Mutating a nanobody against a MarR family regulator

The target is a MarR family transcriptional regulator from Fannyhessea vaginae.

Target sequence: MCLVHVVRYVFEWEFVMADQDERESLLDAWISLTTIINNDRLVSVLPYNEAVVCRILLQHVDEDITATELCKIMNMQKSQMNHTLAAMEHKKLIIRKRCTSDKRCIFIRLNEAEMDVYNRQHAQVMHIVENLIATLGEEQTKQVIKLLRVLADTADKELGNHKD

Starting nanobody: QVQLQESGGGLVQPGGSLRLSCAASGSLSSAFKGGWYRQTPGNQRELVATISTYGITKYADSLKGRFTISRENAENTVYLQMNSLKPEDTAIYYCKYSTLTYDNRVIDYWGQGTQVTVSS

Structure prediction before any mutation:
């Protein structure tokens, strides 16, 4: 039995342990989910990025948040974030305010008077989420939440390691 | 009803280390922020550290560099790594989780507290 046959058998054994059907099945499930449930279909009142900025700012109402921090959280380029924030400022959804200790520092706040716009968008998304939960049931919903958190952390590390 | 389970407190010598953990169960799996506060007798609870679902951390200025907050998503658990402990770090440490109601009100949930004692 020659060395070529041994090497080929080892590679095939490793491939069997990481089943090719599982890899393709995971990819297809991912593509199917993101194709059906995509950002443009989830929102109708606010563009997706604006709704997400509102949610982040609401969750950090007692903290200073800069455009740079929003870029990091949302994995967005500065130009794309500046475009998003400019559109939100035009709609009066946010207020820019200079830091008292450093005039070069600008932080972003929600405009509390315009919360109704975000609340309408959020209610639409929650209706969809509630129907998904009803389909899954309580136990499977808990499992999905845990798995999605693990997948997001793993993907973040893997995509952060792949430099363009 | 929300339940928070704190662990990892105890007695340690100055310069030592402890790791506190806080696991949340039930509806708190959707909390947007977790954190640690501490309290000495006769004083109000003070911020130690917080971490959001997006990984934004905040620390009390006096604790810079010695304490690290982190989270483990699979178990919905928040950790506080405390290094270079000093006698003035002696306190009851409470974890807190924050949630939003549908109408955007913040509701805080507190643990029972775990004692940390730093003495020789």
């Amino acid at each position: 039995m020659c060395l070529v046959h041994v090497v080929r058998y080892v590679f095939e054994w490793e491939f069997v342990m990481a089943d090719q059907d599982e890899r393709e099945s995971l990819l297809d499930a991912w593509i199917s989910l993101t194709t059906i449930i995509n950002n443009d279909r989830l929102v109708s009142v606010l563009p997706y990025n604006e709704a997400v900025v509102c949610r982040i700012l609401l969750q950090h109402v007692d903290e200073d948040i800069t455009a740079t921090e929003l870029c990091k959280i949302m994995n967005m380029q500065k130009s794309q974030m500046n475009h998003t924030l400019a559109a939100m400022e035009h709609k009066k959804l946010i207020i820019r305010k200079r830091c008292t200790s450093d005039k070069r520092c600008i932080f972003i706040r929600l405009n509390e008077a315009e919360m109704d716009v975000y609340n309408r968008q959020h209610a639409q998304v929650m209706h969809i989420v509630e129907n998904l939960i009803a389909t899954l049931g309580e136990e499977q919903t808990k499992q999905v939440i845990k798995l999605l958190r693990v997948l997001a952390d793993t993907a973040d590390k893997e995509l952060g390691n792949h430099k363009d | 009803q929300v339940q928070l389970q704190e662990s990892g407190g105890g007695l340690v010598q100055p310069g030592g280390s402890l790791r506190l953990s806080c696991a949340a169960s039930g509806s708190l799996s959707s909390a947007f922020k977790g954190g640690w506060y501490r309290q000495t007798p006769g004083n109000q609870r003070e911020l130690v550290a917080t971490i959001s679902t997006y990984g934004i951390t905040k620390y009390a200025d006096s604790l810079k560099g010695r304490f690290t907050i982190s989270r483990e998503n699979a178990e919905n658990t928040v950790y506080l790594q405390m290094n270079s402990l000093k006698p003035e770090d002696t306190a009851i440490y409470y974890c807190k989780y924050s949630t939003l109601t549908y109408d955007n009100r913040v509701i805080d949930y507190w643990g029972q507290g775990t004692q940390v004692t730093v003495s020789s």

Residues are numbered sequentially along each chain, not by an antibody scheme. All structures and binding effects here are model predictions, and experiments might show otherwise.

In the starting design, CDR1 meets the target's Gln59 and Arg149, with Lys33 forming salt bridges to target Asp62 and Glu63. CDR2 rests against target Ile56, His60 and Ile73, while CDR3 reaches target Leu58, Asn119 and Met126. Framework residue Asn73 touches target Arg149 and Asp153. This design is the first running best.

1. Lys58Arg/Thr99Ile changes a CDR2 lysine that grazes target Glu63 and a CDR3 threonine with no stable contact. With these mutations, the binder may well bind more avidly, as predicted, and both are kept. Arg58 forms salt bridges with target Glu63 and Glu69 and hydrogen-bonds to the Asp64 backbone. Ile99 makes no lasting contact, so the likelier cause is arginine's broad, charged tip spanning this acidic patch.

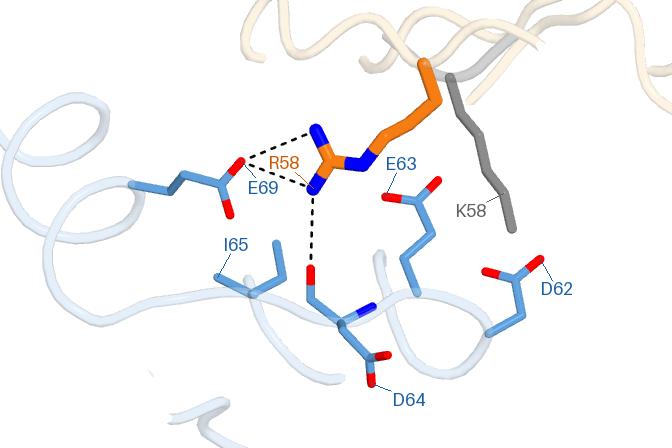
Lys58Arg beside target Asp62, Glu63, Asp64, Ile65 and Glu69, with the old side chain gray, the new one orange and target residues blue. These views use one predicted model apiece and draw its polar contacts as dashes; the description keeps to bonds found in a majority of the models.

2. Ser29Leu/Phe32His alters CDR1, where the Ser29 backbone hydrogen-bonds to target Arg149 and Phe32 leans on target Gln59. The computed call on binding is neutral, and the running best stands. Leu29 keeps the backbone bond, which needs no particular side chain. His32 adds a hydrogen bond to the target's Gln59 backbone, without evident benefit in this pairing.

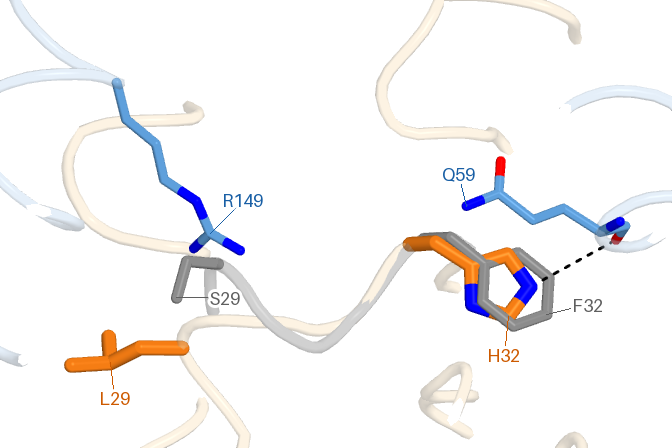
Ser29Leu/Phe32His with target Gln59 and Arg149, the old binder laid onto the new pose.

3. Ser52Asn/Arg58Ser/Tyr102Leu replaces a serine hydrogen-bonded to target His60, the bridging arginine, and a tyrosine brushing target His122. So edited, the binder is predicted to bind far less strongly, and the variant is dropped. No reliable binding arrangement emerges. Losing the arginine's salt bridges is a plausible cause, though the other mutations may contribute.

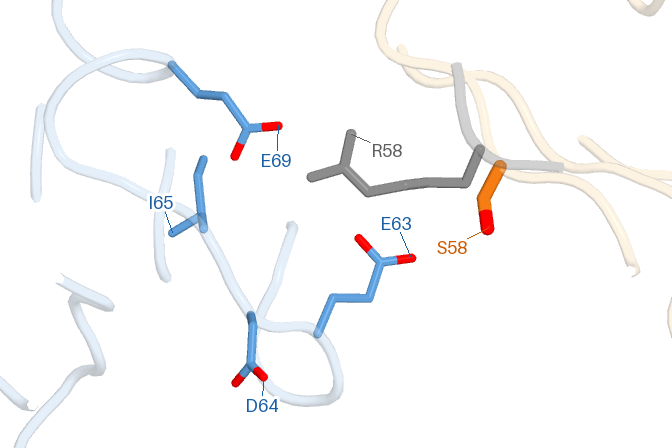
Arg58Ser with target Glu63, Asp64, Ile65 and Glu69.

4. Ser29Leu/Ser30Gly/Ile56Leu involves Ser29, with its backbone bond to target Arg149, the unengaged Ser30, and Ile56, which lies against target His60 and Ile73. The prediction is tighter binding, and this becomes the running best. Leu56 additionally reaches target Ile65 and Glu69, Leu29 meets target Lys142, and Gly30 skims target Arg149. Leucine branches farther from the backbone than isoleucine and may fit this surface better, but its share is not isolated.

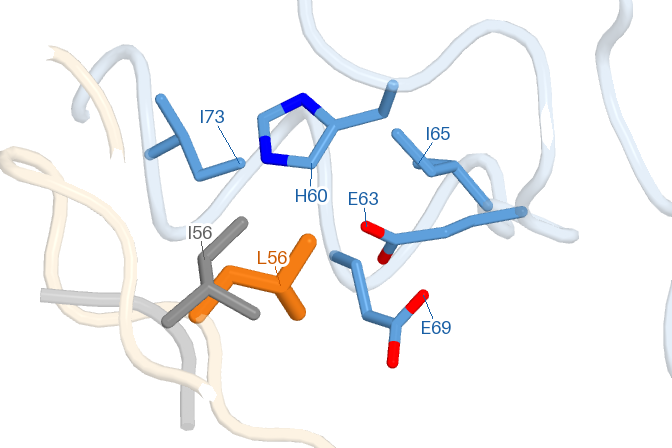
Ile56Leu with target His60, Glu63, Ile65, Glu69 and Ile73.

5. Leu28Asn/Phe32Leu/Tyr102Trp changes Leu28, barely in reach of target Arg149; Phe32, against target Gln59; and Tyr102, which covers target Met126 and makes a backbone hydrogen bond with target His122. Were the binder to adopt these, the expected result would be weaker binding, so they are discarded. Asn28 and Leu32 disengage, Trp102 only grazes target His122, and Arg58 loses its bridge to target Glu63. Small gains elsewhere apparently cannot compensate.

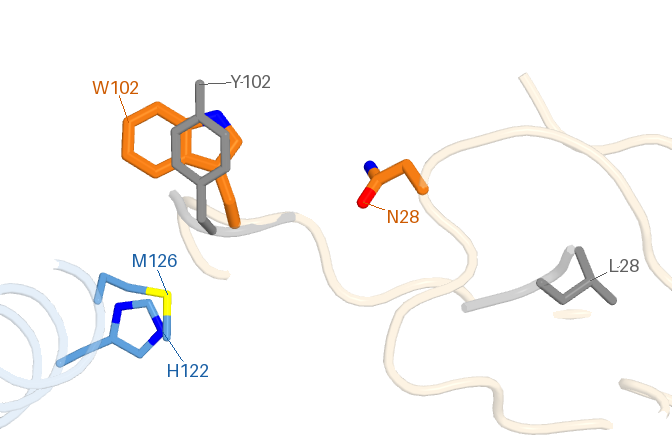
Tyr102Trp and Leu28Asn, with target His122 and Met126 drawn.

6. Leu56Tyr/Tyr102Asn/Asn104Ile replaces Leu56 and Tyr102, with the contacts just described, and Asn104, which touches target Leu58 and hydrogen-bonds to target Asn119. In silico, affinity declines relative to the running best, which stays. Tyr56 hydrogen-bonds to target Glu69 but leaves His60 and Ile65. Ile104 touches more of the target yet cannot form the Asn119 bond, and Asn102 loses target Met126. The new contacts seem a poor trade for the old.

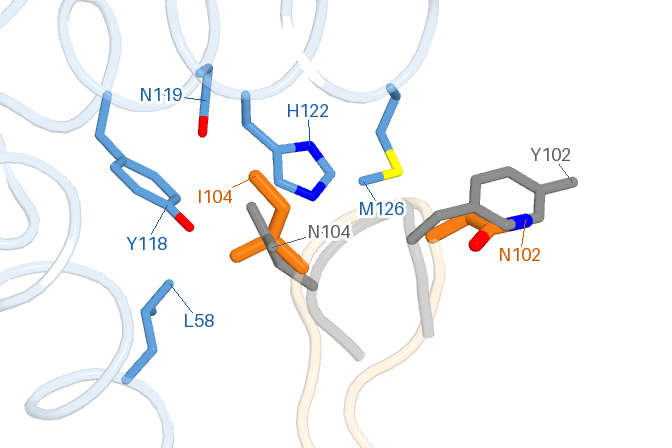
Asn104Ile and Tyr102Asn with target Leu58, Tyr118, Asn119, His122 and Met126.

7. Arg58Lys/Thr101Asn/Arg105Asn changes the arginine at the target's acidic patch and two CDR3 residues without steady contacts. The modelled binder may well bind less avidly, and it is set aside. Lys58 holds target Asp64 and Glu69 but misses Glu63, while neither asparagine engages. Positive charge alone seems insufficient, probably because lysine's compact tip serves fewer partners.

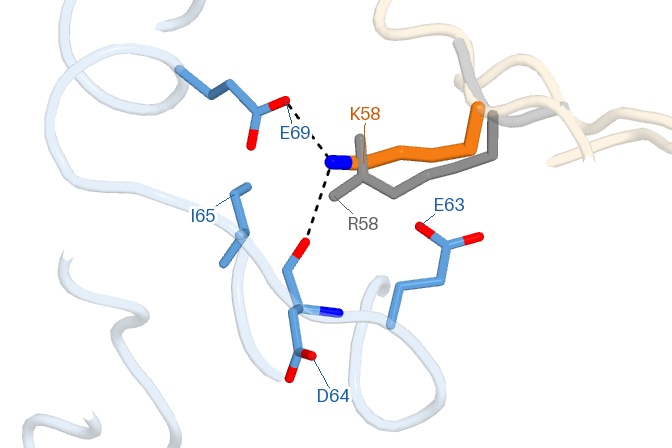
Arg58Lys with target Glu63, Asp64, Ile65 and Glu69.

8. Phe32Leu/Tyr54Phe/Arg58Gly alters the ring against target Gln59, the tyrosine on target Ile56 and Ile73, and the bridging arginine. The predicted effect on binding is strongly unfavorable, and nothing is kept. The complex is too uncertain for its contacts to be read. Glycine cannot form salt bridges, which may be the main loss, and the tyrosine's hydroxyl cannot be judged separately.

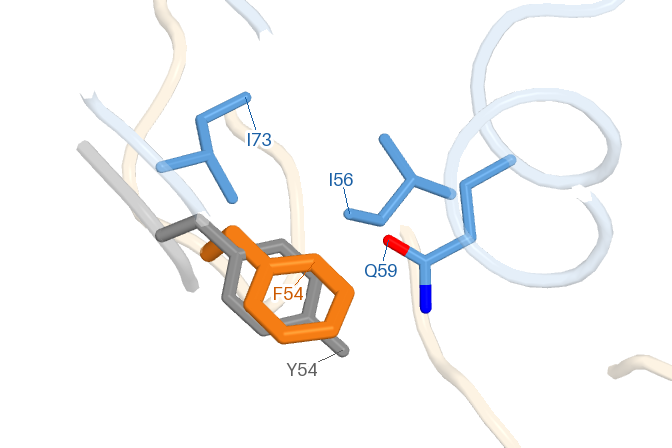
Tyr54Phe with target Ile56, Gln59 and Ile73.

9. Ala31Glu/Phe32Asn/Lys33Arg rewrites part of CDR1, where Ala31 grazes target Arg149, Phe32 meets target Gln59, and Lys33 pairs with target Glu63. Edited this way, the binder is expected to bind less strongly, so the running best remains. Arg33 bridges target Asp62 and Glu63, and Glu31 reaches target Gln59. However, Asn32 disengages and Asn104 loses target Leu58 and Asn119, suggesting that local gains come at CDR3's expense.

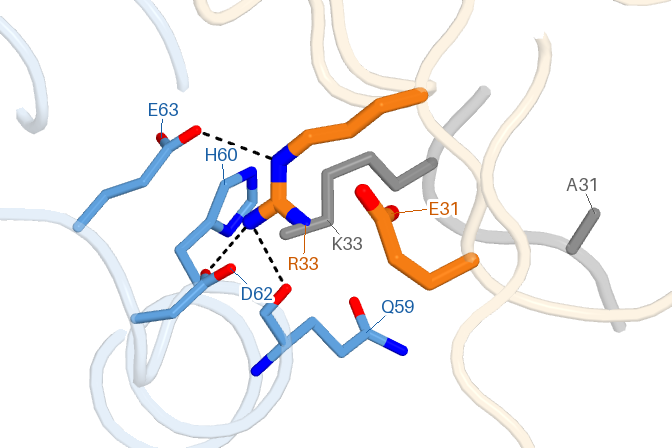
Lys33Arg and Ala31Glu with target Gln59, His60, Asp62 and Glu63.

10. Leu29Asp/Ser52Ile/Tyr54His changes Leu29, at target Lys142 and Arg149; Ser52, here just brushing target His60; and Tyr54, on target Ile56 and Ile73. The forecast is much looser binding, and the variant is dropped. Asp29 makes no stable contact despite those basic target residues. Ile52 meets target His60 and Ile73, but His54 loses target Ile56. A smaller, more polar ring probably covers these isoleucines less well.

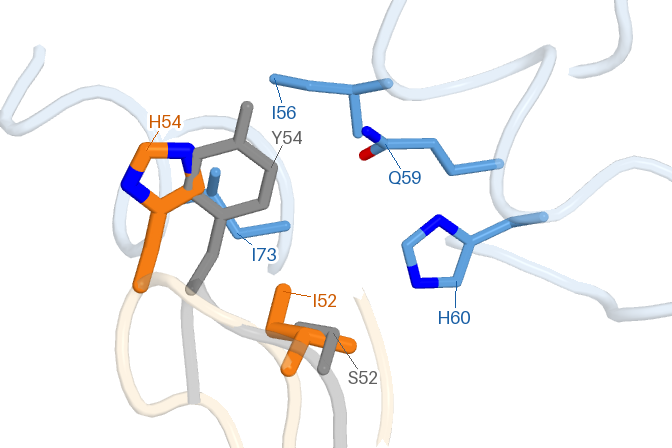
Tyr54His and Ser52Ile with target Ile56, Gln59, His60 and Ile73.

11. Phe32His/Asp103Tyr/Arg105Lys changes the phenylalanine at target Gln59 and two CDR3 residues without lasting contacts. Were the binder to take these on, binding would be predicted to improve, and all are carried forward. His32 keeps a ring against target Gln59 and hydrogen-bonds to its backbone. Ala31 gains a backbone bond to target Arg149, and Leu100 settles against target Leu58 and Gln59. Histidine was part of neutral variant 2, so context or the still unengaged Tyr103 and Lys105 may matter.

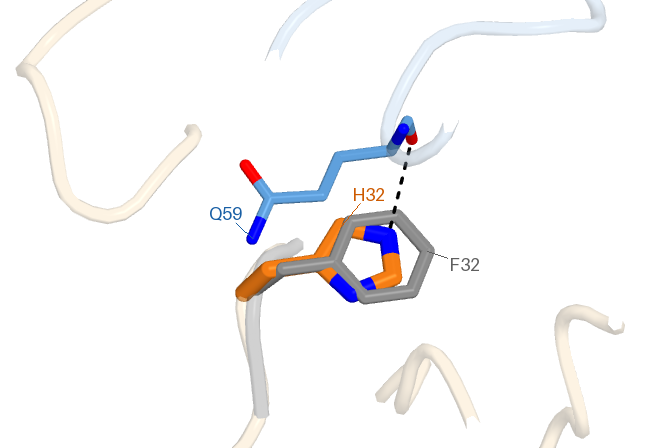
Phe32His with target Gln59.

12. Gly30Gln/Ala31Trp/Thr53Ile alters three residues near target Arg149, which Gly30 and Thr53 graze and Ala31 bonds through its backbone. Computed affinity improves, making this the running best. The new side chains do not explain it, since Gln30 only skims target Arg149 and the others make no steady contact. The effect may be indirect: Ser52 closes on target His60 and Tyr54 hydrogen-bonds to target Gln59, although Leu56 leaves target Ile73.

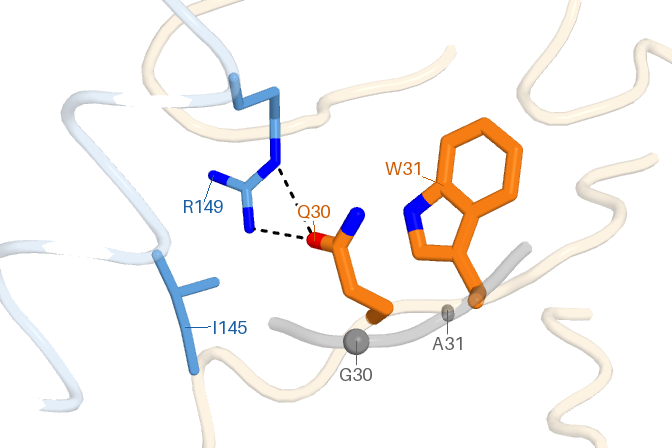
Gly30Gln and Ala31Trp with target Ile145 and Arg149.

13. Leu56Asn/Arg58His/Leu100Trp replaces Leu56, against target Ile65 and Glu69; the bridging Arg58; and Leu100, against target Leu58 and Gln59. With these, the binder is predicted to bind far less avidly, and none is kept. No dependable placement is found. Histidine is shorter than arginine and mostly uncharged, asparagine gives up a hydrophobic surface, and tryptophan may crowd its site.

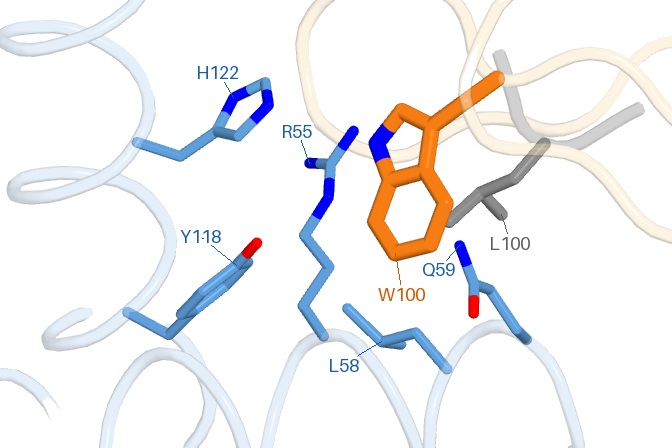
Leu100Trp with target Arg55, Leu58, Gln59, Tyr118 and His122.

14. Trp31Ala/His32Phe/Ile107Val changes the histidine bonded to target Gln59 and two residues with no stable contact. The computed call is unfavorable, leaving the running best in place. Phe32 still touches target Gln59 but cannot hydrogen-bond. Ser52, Asn76 and Leu100 also lose packing against target His60, Arg149 and Gln59, respectively. Positions 31 and 32 may therefore help seat the wider interface.

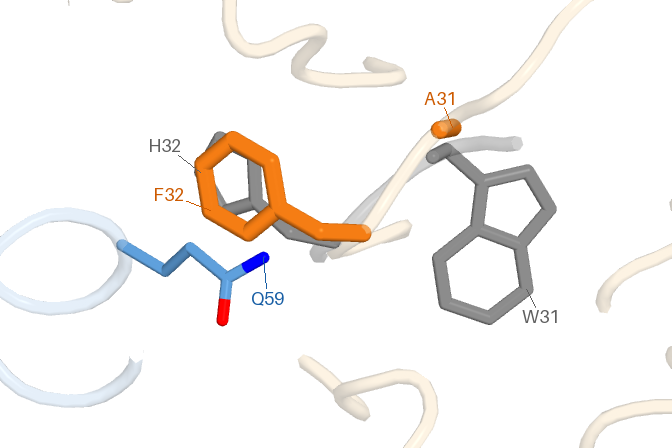
His32Phe and Trp31Ala, with target Gln59 drawn.

15. Leu56Asp/Arg58Tyr/Leu100Trp revisits the binder positions facing target Ile65, the acidic patch and target Leu58. So changed, the binder is expected to bind much less strongly, and the variant is discarded. The model cannot place it with confidence. Removing a positive charge and adding a negative one beside target Glu69 plausibly causes repulsion, while Trp100's role stays unresolved.

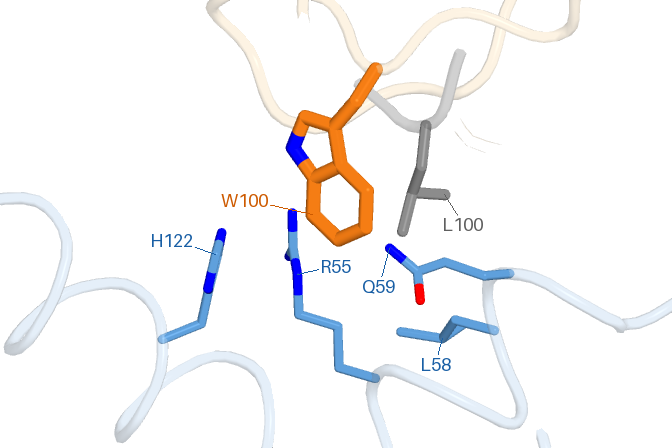
Leu100Trp with target Arg55, Leu58, Gln59 and His122, the variant laid onto the earlier design's pose.

16. Gln30Ser/His32Phe/Arg58Lys changes the glutamine skimming target Arg149, the histidine bonded to target Gln59, and the bridging arginine. The prediction is far looser binding, so the running best stands. Lys58 again misses target Glu63, Phe32 disengages, and Tyr54 loses its packing against target Gln59. Although Trp31 and Ile53 gain contacts, weakening two polar anchors together probably costs more.

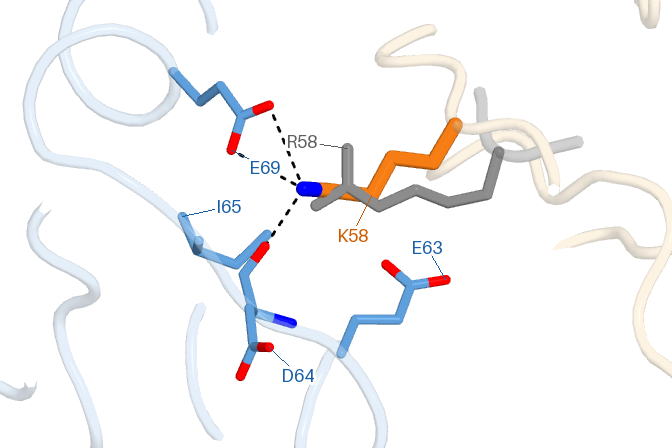
Arg58Lys with target Glu63, Asp64, Ile65 and Glu69.

The best design overall is variant 12, which builds on variants 1, 4 and 11. It is predicted to bind far better than the start, with a confidently modelled interface.

Final nanobody: QVQLQESGGGLVQPGGSLRLSCAASGSLLQWHKGGWYRQTPGNQRELVATISIYGLTRYADSLKGRFTISRENAENTVYLQMNSLKPEDTAIYYCKYSILTYYNKVIDYWGQGTQVTVSS

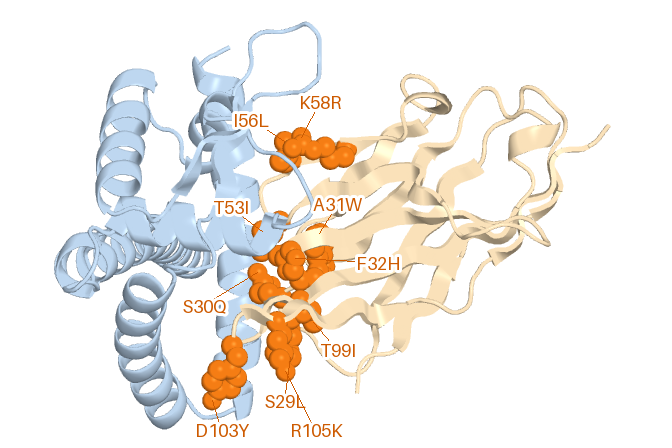
The final complex, with the target pale blue, the binder pale orange, and side chains that differ from the start as orange spheres.

The predictions most clearly favor arginine at binder position 58, spanning target Glu63, Asp64 and Glu69, with Lys33 also pairing with that Glu63. Around target Gln59 and His60, they favor side chains that both pack and hydrogen-bond: His32, Ser52 and Tyr54, the last also covering target Ile56 and Ile73. Leucines at binder positions 56 and 100 suit target Ile65 and Leu58, respectively. Tyr102 covers target His122 and Met126, and Asn104 bonds to target Asn119. The unmutated framework stretch from Asn73 to Asn76 holds target Lys146, Arg149 and Asp153.

The predictions argue against replacing Arg58, even with lysine, putting acid at position 56, losing the ring at position 32, or exchanging Tyr54 or Tyr102. Because mutations always come in groups, these are patterns across variants, and no single residue's contribution is established.